# Reading a mixed surface: designing a binder for an Rrf2 family regulator

One glutamate stands out on this target. It sits on a helix beside a leucine and a pair of threonines, so a binder arriving there meets negative charge, grease and small polar groups at once. The target is an Rrf2 family transcriptional regulator from Balneolaceae, a member of a family of bacterial DNA-binding proteins.

Target sequence: MLLSKTCIYGLRASVLLAAKQGTEYVTIRELSDELGISFHFLTKVLQKLTKSELLISYKGPNGGVKLAKNAAAITFMDVVISIDGDSIVHECALGLPGCGILKPCPLHSQWSGLKENILTMMTTISLADLAGNHDDIYMLFQEAKKLDMD

Starting binder sequence: DEEEEEEEIEFARESKSLWRRFFKSRKNGGSEKEKKRLKKLFKKLGKKYKHNSKSIRRSARQHERLFYLMEQ

Structure prediction before any mutation:
């Protein structure tokens, strides 16, 4: 799996927040319900994003979050780094440290080409791009929620 | 508010442009001259937004750091 489960739900939460545009704070309960995950797990996911200054949180009666800046200014990569760190930058297909520095593995050149495309996408696609049409992204996440529960 | 949002959009546009240029250069076996230019531009990105919100400043520094990591 290219991205951790924590990272995947961090991306989904961030895209939902981007799709809600101009909404002040969104409660953690609302996000938990829309994503189909526990309040506790989501809280841990959101804490990573808040620590990275991608979200702002408050602890009022209905604790909530919002994007810390315009969704266009938050990249796919920003979220990935916030949650999974920077290992994706250098990690090879076999999980070997320093791939291509010490010894090129048999897959090195092919993997490097694929990874360049992935890194290009991640650094150039924003949460605004991913959110696109609010209704479409909402329906997609509702379908994913059904499949995950099944 | 409007001024801050415009700066966020400018940062987004500028950062996206630098990343496209970076990966285009690597795909084409980019020159040492272009690599040096990109290093200067990512460094400048990190400095340009030093008076902006905490979120923008952190993002600008993170993009500079990512450049160094990917440059090797």
């Amino acid at each position: 799996m290219l991205l951790s489960k924590t990272c995947i739900y961090g991306l989904r939460a961030s895209v939902l927040l981007a799709a809600k545009q101009g909404t002040e704070y969104v409660t953690i309960r609302e996000l938990s319900d829309e994503l189909g995950i526990s309040f506790h797990f989501l809280t841990k996911v959101l804490q990573k994003l808040t620590k990275s200054e991608l979200l702002i949180s408050y602890k009022g009666p209905n604790g909530g979050v919002k994007l810390a800046k315009n969704a266009a200014a938050i990249t796919f990569m920003d979220v990935v780094i916030s949650i999974d760190g920077d290992s994706i930058v250098h990690e090879c297909a076999l999980g070997l440290p320093g791939c291509g520095i010490l010894k090129p593995c048999p897959l090195h050149s092919q993997w490097s080409g694929l990874k360049e495309n992935i890194l290009t996408m991640m650094t150039t696609i924003s949460l605004a791009d991913l959110a696109g049409n609010h209704d479409d992204i909402y329906m997609l996440f509702q379908e994913a929620k059904k499949l995950d529960m099944d | 508010d409007e001024e801050e949002e415009e700066e966020e959009i400018e940062f987004a546009r500028e950062s996206k442009s630098l990343w496209r240029r970076f990966f285009k250069s690597r795909k084409n076996g980019g020159s040492e001259k272009e690599k040096k230019r990109l290093k200067k531009l990512f460094k400048k990105l990190g400095k340009k937004y030093k008076h902006n919100s905490k979120s923008i400043r952190r993002s600008a520094r993170q993009h500079e750091r990512l450049f160094y990591l990917m440059e090797q």

That glutamate is the target's Glu116, with Leu119, Thr120 and Thr123 close by. In the starting design, the binder's first helix covers this patch with Phe23 and Arg26, then runs past Asp129 towards Lys69 and Asn70. Its third helix lies along Glu53, Asp78 and Asp86. Structures and outcomes alike are computed, not measured; every effect below is read from a predicted model of the interface.

Each variant is compared with the baseline, the best design so far.

## Tyr8 and Asn69

Compared with the baseline, does changing glutamate 8 to tyrosine and leucine 69 to asparagine improve predicted binding? No, predicted binding declines sharply, and the baseline stays.

The binder's Glu8 packs on the target's Lys69 and Asn70 and hydrogen-bonds to Asn70's backbone. Tyr8 keeps the packing and adds Ala73, but loses that bond. Asn69 gains hydrogen bonds to the target's Asp86 and His90. Losing a negative charge beside Lys69 may outweigh these gains, though the edits are not separated.

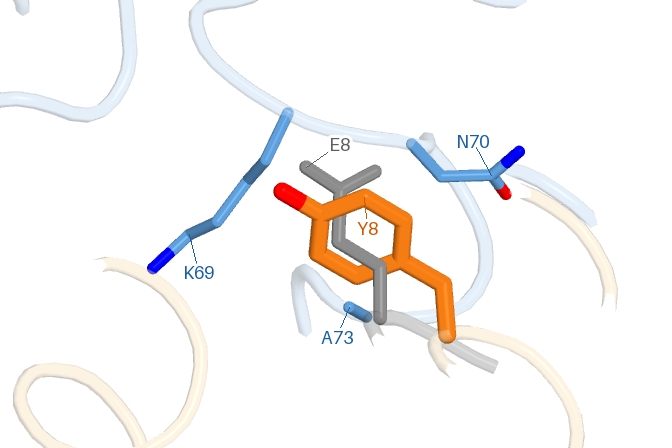
Glutamate 8 to tyrosine beside the target's Lys69, Asn70 and Ala73; the old side chain is gray, the new one orange and the target's residues blue. Here and below, any dashes link polar atoms that lie close in one sampled model; the text follows the consensus of the predictions, so the two can differ.

## Met16, Leu56 and Asn69

Does lysine 16 to methionine, with isoleucine 56 to leucine and leucine 69 to asparagine, confer improved predicted recognition? No, it worsens greatly in the model, and the edits are dropped.

No reliable placement emerges for this variant, so only the old contacts can be read. The binder's Lys16 forms a salt bridge with the target's Asp129 and packs on Thr124, while Ile56 packs on Lys69. Methionine has no charge to offer Asp129, which is one plausible reason for the fall.

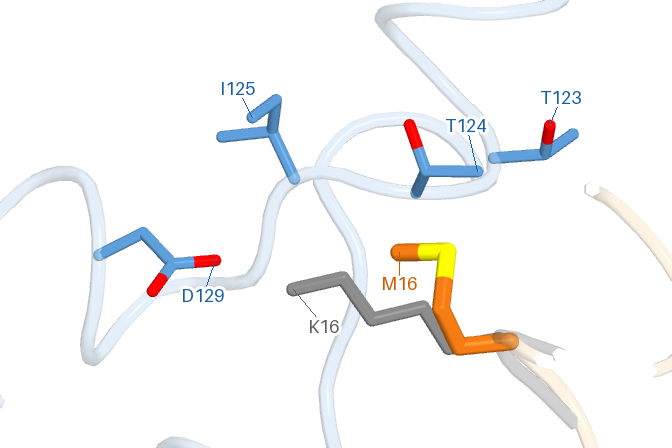
Lysine 16 to methionine, laid onto the earlier design's pose, near the target's Thr123, Thr124, Ile125 and Asp129.

## Phe69 and Gln70

Claim: the variant with leucine 69 to phenylalanine and methionine 70 to glutamine is predicted to bind about as well as the baseline. True or false? False; it is predicted to bind much worse, so the baseline is unchanged.

The binder's Leu69 packs on the target's Asp86, and Met70 on Val89 and Leu119. The variant's own pose is too uncertain to interpret. Polar glutamine is probably a poor match for that greasy pair, but phenylalanine may share the blame.

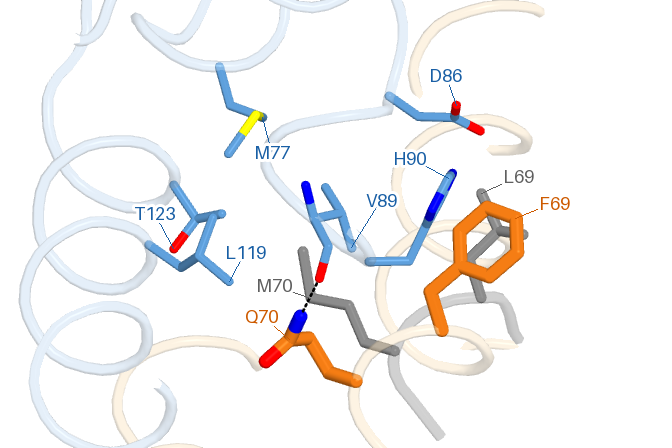
Leucine 69 to phenylalanine and methionine 70 to glutamine, near the target's Met77, Asp86, Val89, His90, Leu119 and Thr123.

## Asp8 and Arg62

True or false: glutamate 8 to aspartate with glutamine 62 to arginine would favor predicted binding? True; the variant is predicted to be better, and both edits enter the baseline.

Asp8 keeps its predecessor's packing on the target's Lys69 and Asn70 and its bond to Asn70's backbone. The larger change is at 62, where glutamine only grazed Ile81. Arg62 packs there, forms a salt bridge with the target's Asp78 and hydrogen-bonds to Ser52's backbone. Pairing opposite charges likely helps, though the two edits arrive together.

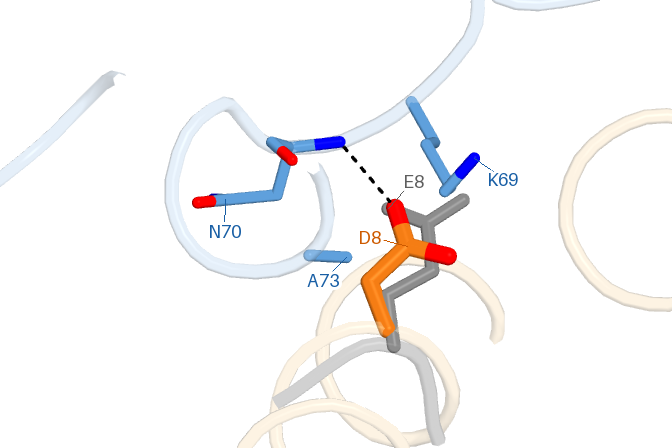
Glutamate 8 to aspartate beside the target's Lys69, Asn70 and Ala73.

## Leu11 and Arg54

Is phenylalanine 11 to leucine, paired with lysine 54 to arginine, a gain-of-affinity change in the predictions? No, predicted affinity drops steeply, and neither edit is kept.

The contacts do not explain this. The binder's Phe11 only brushes the target's Ala73, and Lys54 packs on Glu53, where arginine would still carry a positive charge. The model settles on no dependable pose for the variant, so the cause stays open.

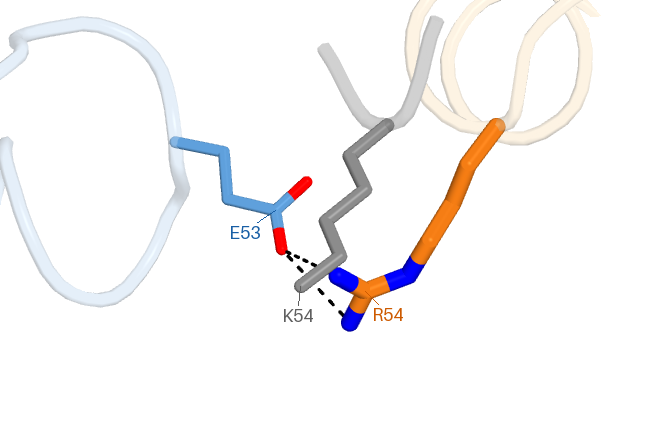
Lysine 54 to arginine beside the target's Glu53.

## Leu12, Gln23 and Tyr54

Do alanine 12 to leucine, phenylalanine 23 to glutamine and lysine 54 to tyrosine make this a better or a worse binder? A much worse one, by prediction; the baseline carries on.

The binder's Ala12 packs on the target's Ala72 and Ala73, small against small. Phe23 covers Glu116, Leu119, Thr120 and Thr123, and Lys54 lies on Glu53. With no trustworthy pose to inspect, the added bulk of Leu12 is one possible culprit among three edits.

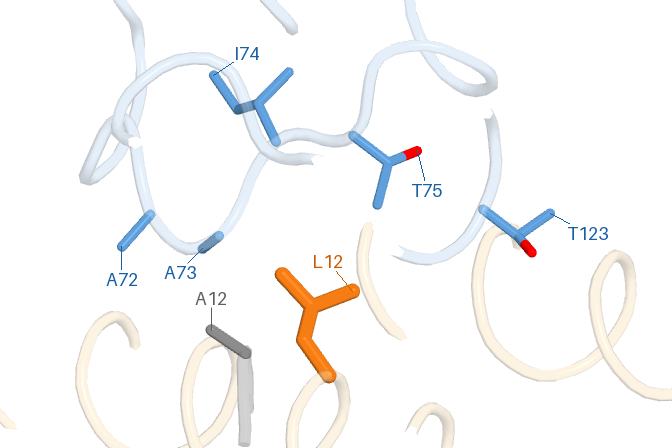
Alanine 12 to leucine, near the target's Ala72, Ala73, Ile74, Thr75 and Thr123.

## Gly23, Leu62 and Phe69

Set against the baseline, does the variant with phenylalanine 23 to glycine, arginine 62 to leucine and leucine 69 to phenylalanine show improved predicted binding? No, it falls far behind, and the baseline holds.

Glycine removes the whole side chain that covered the target's Glu116 patch. Leu62 cannot replace the binder's arginine in its salt bridge with Asp78, a likely cost. The variant has no well-defined pose, and the three effects cannot be divided.

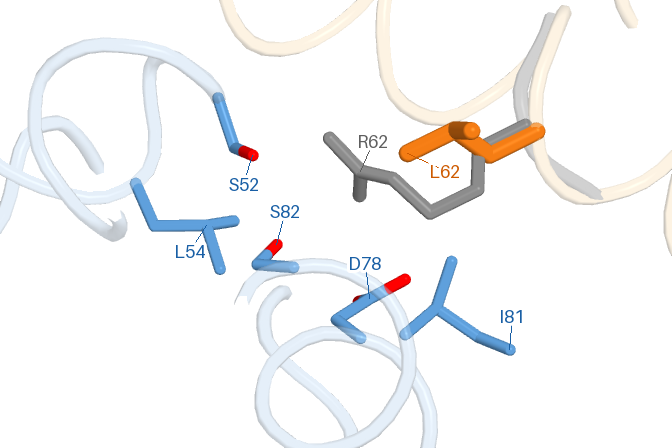
Arginine 62 to leucine, laid onto the earlier design's pose, near the target's Ser52, Leu54, Asp78, Ile81 and Ser82.

## Trp16, Lys23 and Met62

Does recognition improve, in prediction, with lysine 16 to tryptophan, phenylalanine 23 to lysine and arginine 62 to methionine? No, predicted recognition is far poorer, and all three edits are set aside.

In the baseline, the binder's Lys16 pairs with the target's Asp129 and Arg62 with Asp78. Tryptophan and methionine are both uncharged, so losing these two salt bridges is a reasonable explanation. Lys23 brings a positive charge near Glu116, but its effect cannot be judged without a settled pose.

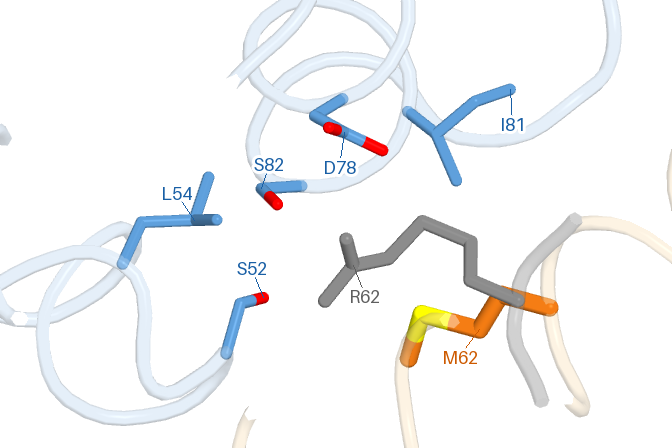
Arginine 62 to methionine, laid onto the earlier design's pose, near the target's Ser52, Leu54, Asp78, Ile81 and Ser82.

## Gln23, Asn26 and Gln63

Claim: phenylalanine 23 to glutamine, arginine 26 to asparagine and histidine 63 to glutamine leave predicted binding about equal to the baseline's. True or false? False; the variant is predicted to bind much worse, and the baseline remains.

Here the pose is readable. Gln23 touches only the target's Thr120, while Gln63 keeps the hydrogen bond to Asp78. Asn26 still hydrogen-bonds to Glu116 but gives up arginine's salt bridge, a probable loss. Further away, the binder's Ser55 loses its packing on Ala68 and Lys69.

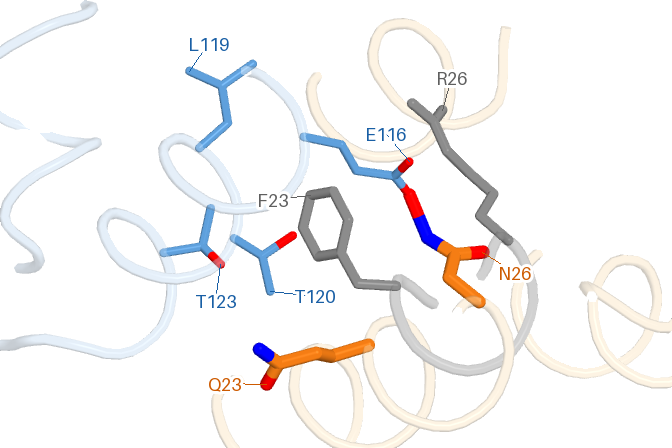
Phenylalanine 23 to glutamine and arginine 26 to asparagine, near the target's Glu116, Leu119, Thr120 and Thr123.

## Lys2, His23 and Glu37

True or false: relative to the baseline, glutamate 2 to lysine, phenylalanine 23 to histidine and arginine 37 to glutamate would favor predicted binding? True; the variant is predicted to be better, and all three edits join the baseline.

Positions 2 and 37 have no steady contact with the target before or after. His23 gives up phenylalanine's packing on Leu119 but gains hydrogen bonds to Glu116, Thr120 and Thr123. A polar ring probably suits this acid and its threonines, although the other two edits may contribute.

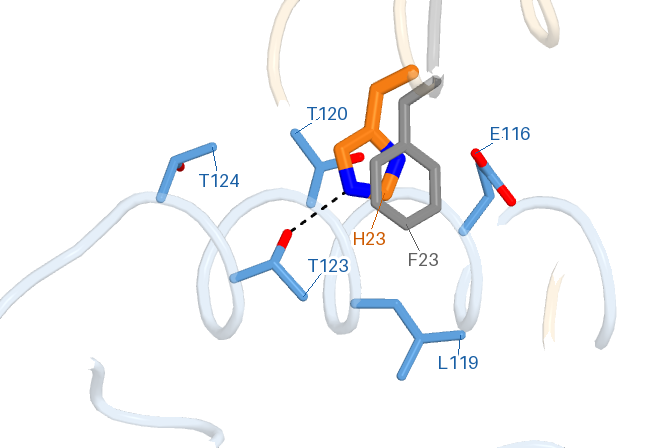
Phenylalanine 23 to histidine, near the target's Glu116, Leu119, Thr120, Thr123 and Thr124.

## Ile5, Leu11 and His55

Is the combination of glutamate 5 to isoleucine, phenylalanine 11 to leucine and serine 55 to histidine a predicted gain of affinity? No, predicted affinity falls heavily, and the baseline is retained.

The binder's Glu5 hydrogen-bonds to the target's Asn70. Ser55 is busier, bonding to Glu53's backbone and to Lys69 while packing on both and on Ala68. Histidine may be too large for so closely held a spot, but the variant's uncertain pose leaves this untested.

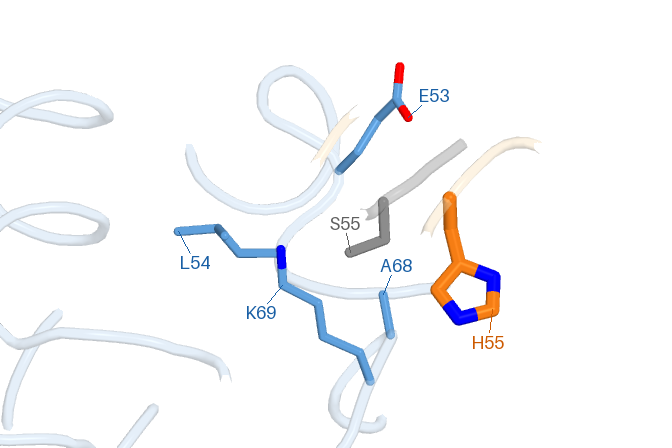
Serine 55 to histidine, near the target's Glu53, Leu54, Ala68 and Lys69.

## Phe23 and Val56

Do histidine 23 to phenylalanine and isoleucine 56 to valine turn this into a better or a worse binder? A worse binder, according to the prediction, so His23 and Ile56 stay.

Phe23 regains packing on the target's Glu116, Leu119 and Thr123, but loses histidine's hydrogen bonds. Val56 grazes Lys69 just as isoleucine did. The likelier cost is therefore at 23, where lost polar contacts seem to matter more than regained packing.

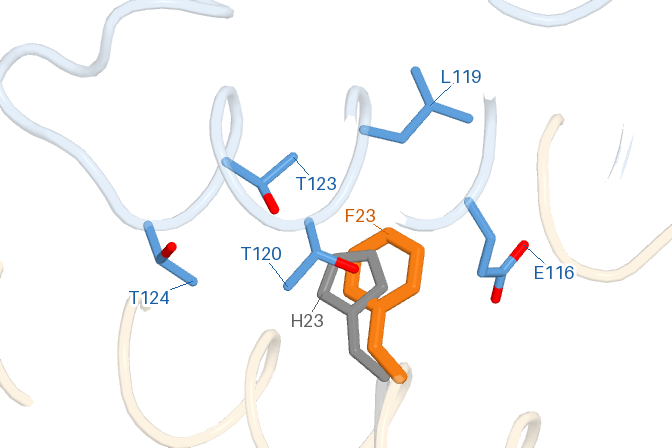
Histidine 23 to phenylalanine, near the target's Glu116, Leu119, Thr120, Thr123 and Thr124.

## Lys9, Lys26 and Glu54

Compared with the baseline, is predicted binding improved by isoleucine 9 to lysine, arginine 26 to lysine and lysine 54 to glutamate? No, it declines, and the baseline is kept.

Lys26 preserves the salt bridge with the target's Glu116. Lys9 barely meets Asn70, where isoleucine had packed. Glu54 sits close to the target's Glu53, and that meeting of like charges is a plausible penalty.

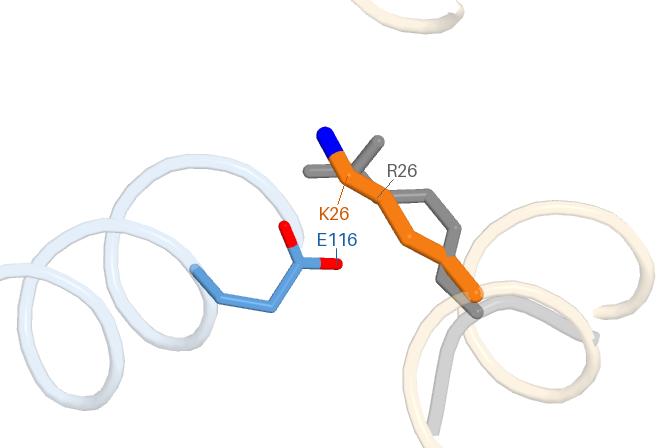
Arginine 26 to lysine beside the target's Glu116.

## Ser8, Gln19 and Met55

Does aspartate 8 to serine, with tryptophan 19 to glutamine and serine 55 to methionine, confer improved predicted recognition? No, it is much worse in the model, and the baseline stands.

The binder's Asp8 sits on the target's Lys69 and Asn70, Trp19 packs on Thr123, and Ser55 bonds to Glu53's backbone and Lys69. Methionine cannot form serine's side-chain hydrogen bonds, which may hurt. No firm pose shows how the three losses combine.

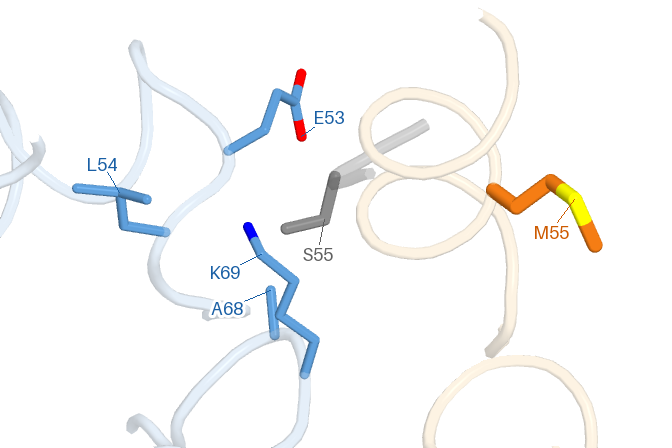
Serine 55 to methionine, laid onto the earlier design's pose, near the target's Glu53, Leu54, Ala68 and Lys69.

## Met11 and Ile26

Claim: with phenylalanine 11 to methionine and arginine 26 to isoleucine, predicted binding is about equal to the baseline's. True or false? False; it is predicted to be much worse, and both edits are discarded.

Ile26 cannot form the salt bridge that the binder's arginine makes with the target's Glu116, a likely contributor. Phe11 makes only slight contact with Ala73, so its part is harder to read.

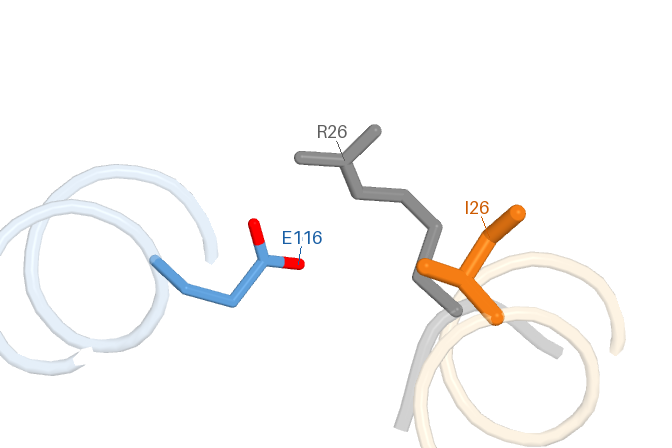
Arginine 26 to isoleucine, laid onto the earlier design's pose, beside the target's Glu116.

## Asn8, Leu11 and Lys20

True or false: aspartate 8 to asparagine, phenylalanine 11 to leucine and arginine 20 to lysine would favor predicted binding? False; they would strongly disfavor it, and the baseline does not move.

Asparagine is close to aspartate in size but carries no charge to set against the target's Lys69, a possible reason for the drop. The binder's Phe11 and Arg20 only skim Ala73 and Thr124, so the contacts say little about their share.

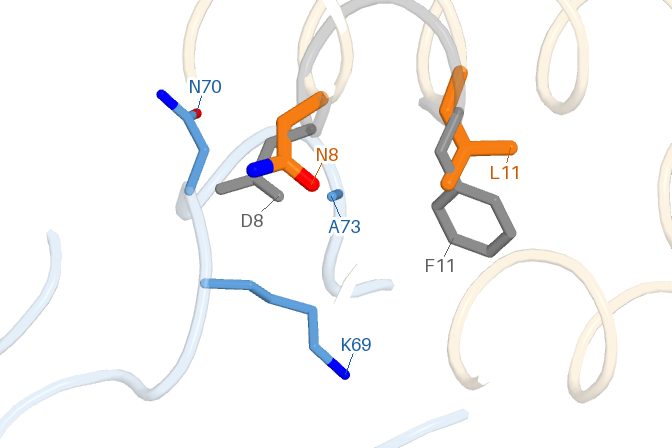
Aspartate 8 to asparagine and phenylalanine 11 to leucine, near the target's Lys69, Asn70 and Ala73.

## Lys8, Lys26 and Glu58

Are aspartate 8 to lysine, arginine 26 to lysine and arginine 58 to glutamate together a predicted gain of affinity? No, predicted affinity is greatly reduced, and the baseline is left as it was.

The binder's Arg58 packs on the target's Ser52 and Glu53 and hydrogen-bonds to Lys51's backbone. The variant puts lysine near Lys69 and glutamate near Glu53. Like charges probably repel at both places, though no clear pose confirms it.

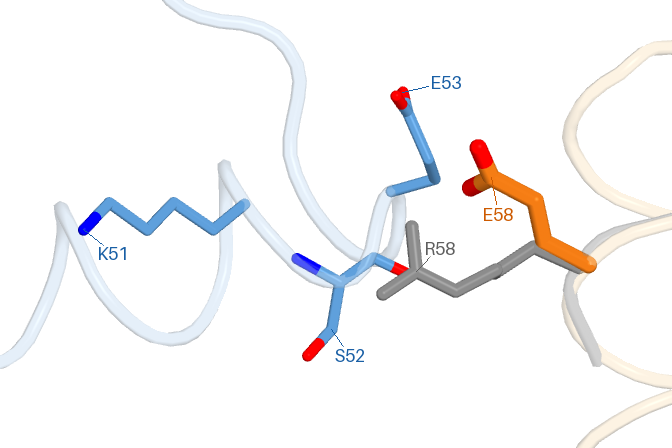
Arginine 58 to glutamate, laid onto the earlier design's pose, near the target's Lys51, Ser52 and Glu53.

## The design that remains

The best design overall carries Lys2, Asp8, His23, Glu37 and Arg62, and is predicted to bind better than the starting one.

Final binder sequence: DKEEEEEDIEFARESKSLWRRFHKSRKNGGSEKEKKELKKLFKKLGKKYKHNSKSIRRSARRHERLFYLMEQ

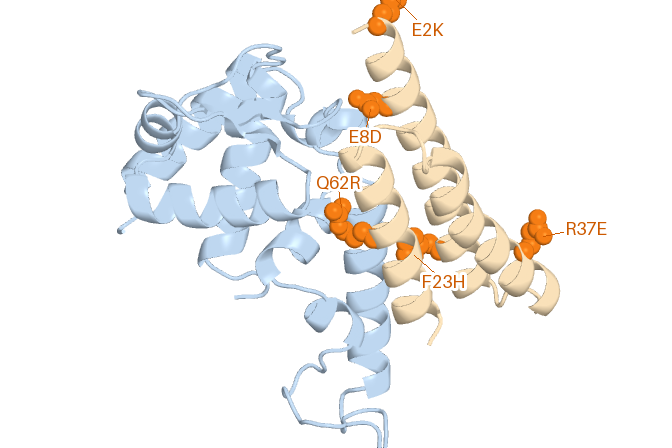
The whole final complex, with the target pale blue, the binder pale orange and the side chains that differ from the start shown as orange spheres.

## What this target wants from a binder

The predictions favor matching charge along both helices. Position 8 wants a short acid near the target's Lys69 and Asn70; every neutral or basic replacement came with a large predicted loss. Positions 16, 26 and 62 want positive charge facing Asp129, Glu116 and Asp78. At 26, lysine keeps the salt bridge, but appeared only in losing combinations, so arginine is the safer choice.

Position 23 favors histidine, which can bond with Glu116 and the threonines. Position 55 favors small, polar serine, and position 12 probably favors small alanine. Leu69 and Met70 are best left alone, since the polar or bulkier replacements tried there all came with large predicted losses.

Acids facing Glu53 from positions 54 or 58 look unwise. Phe11 also deserves caution: every variant that changed it fared much worse, always alongside other edits, and its slight contacts do not say why. Most edits were tested in combination, so these are leanings of the predictions rather than isolated effects.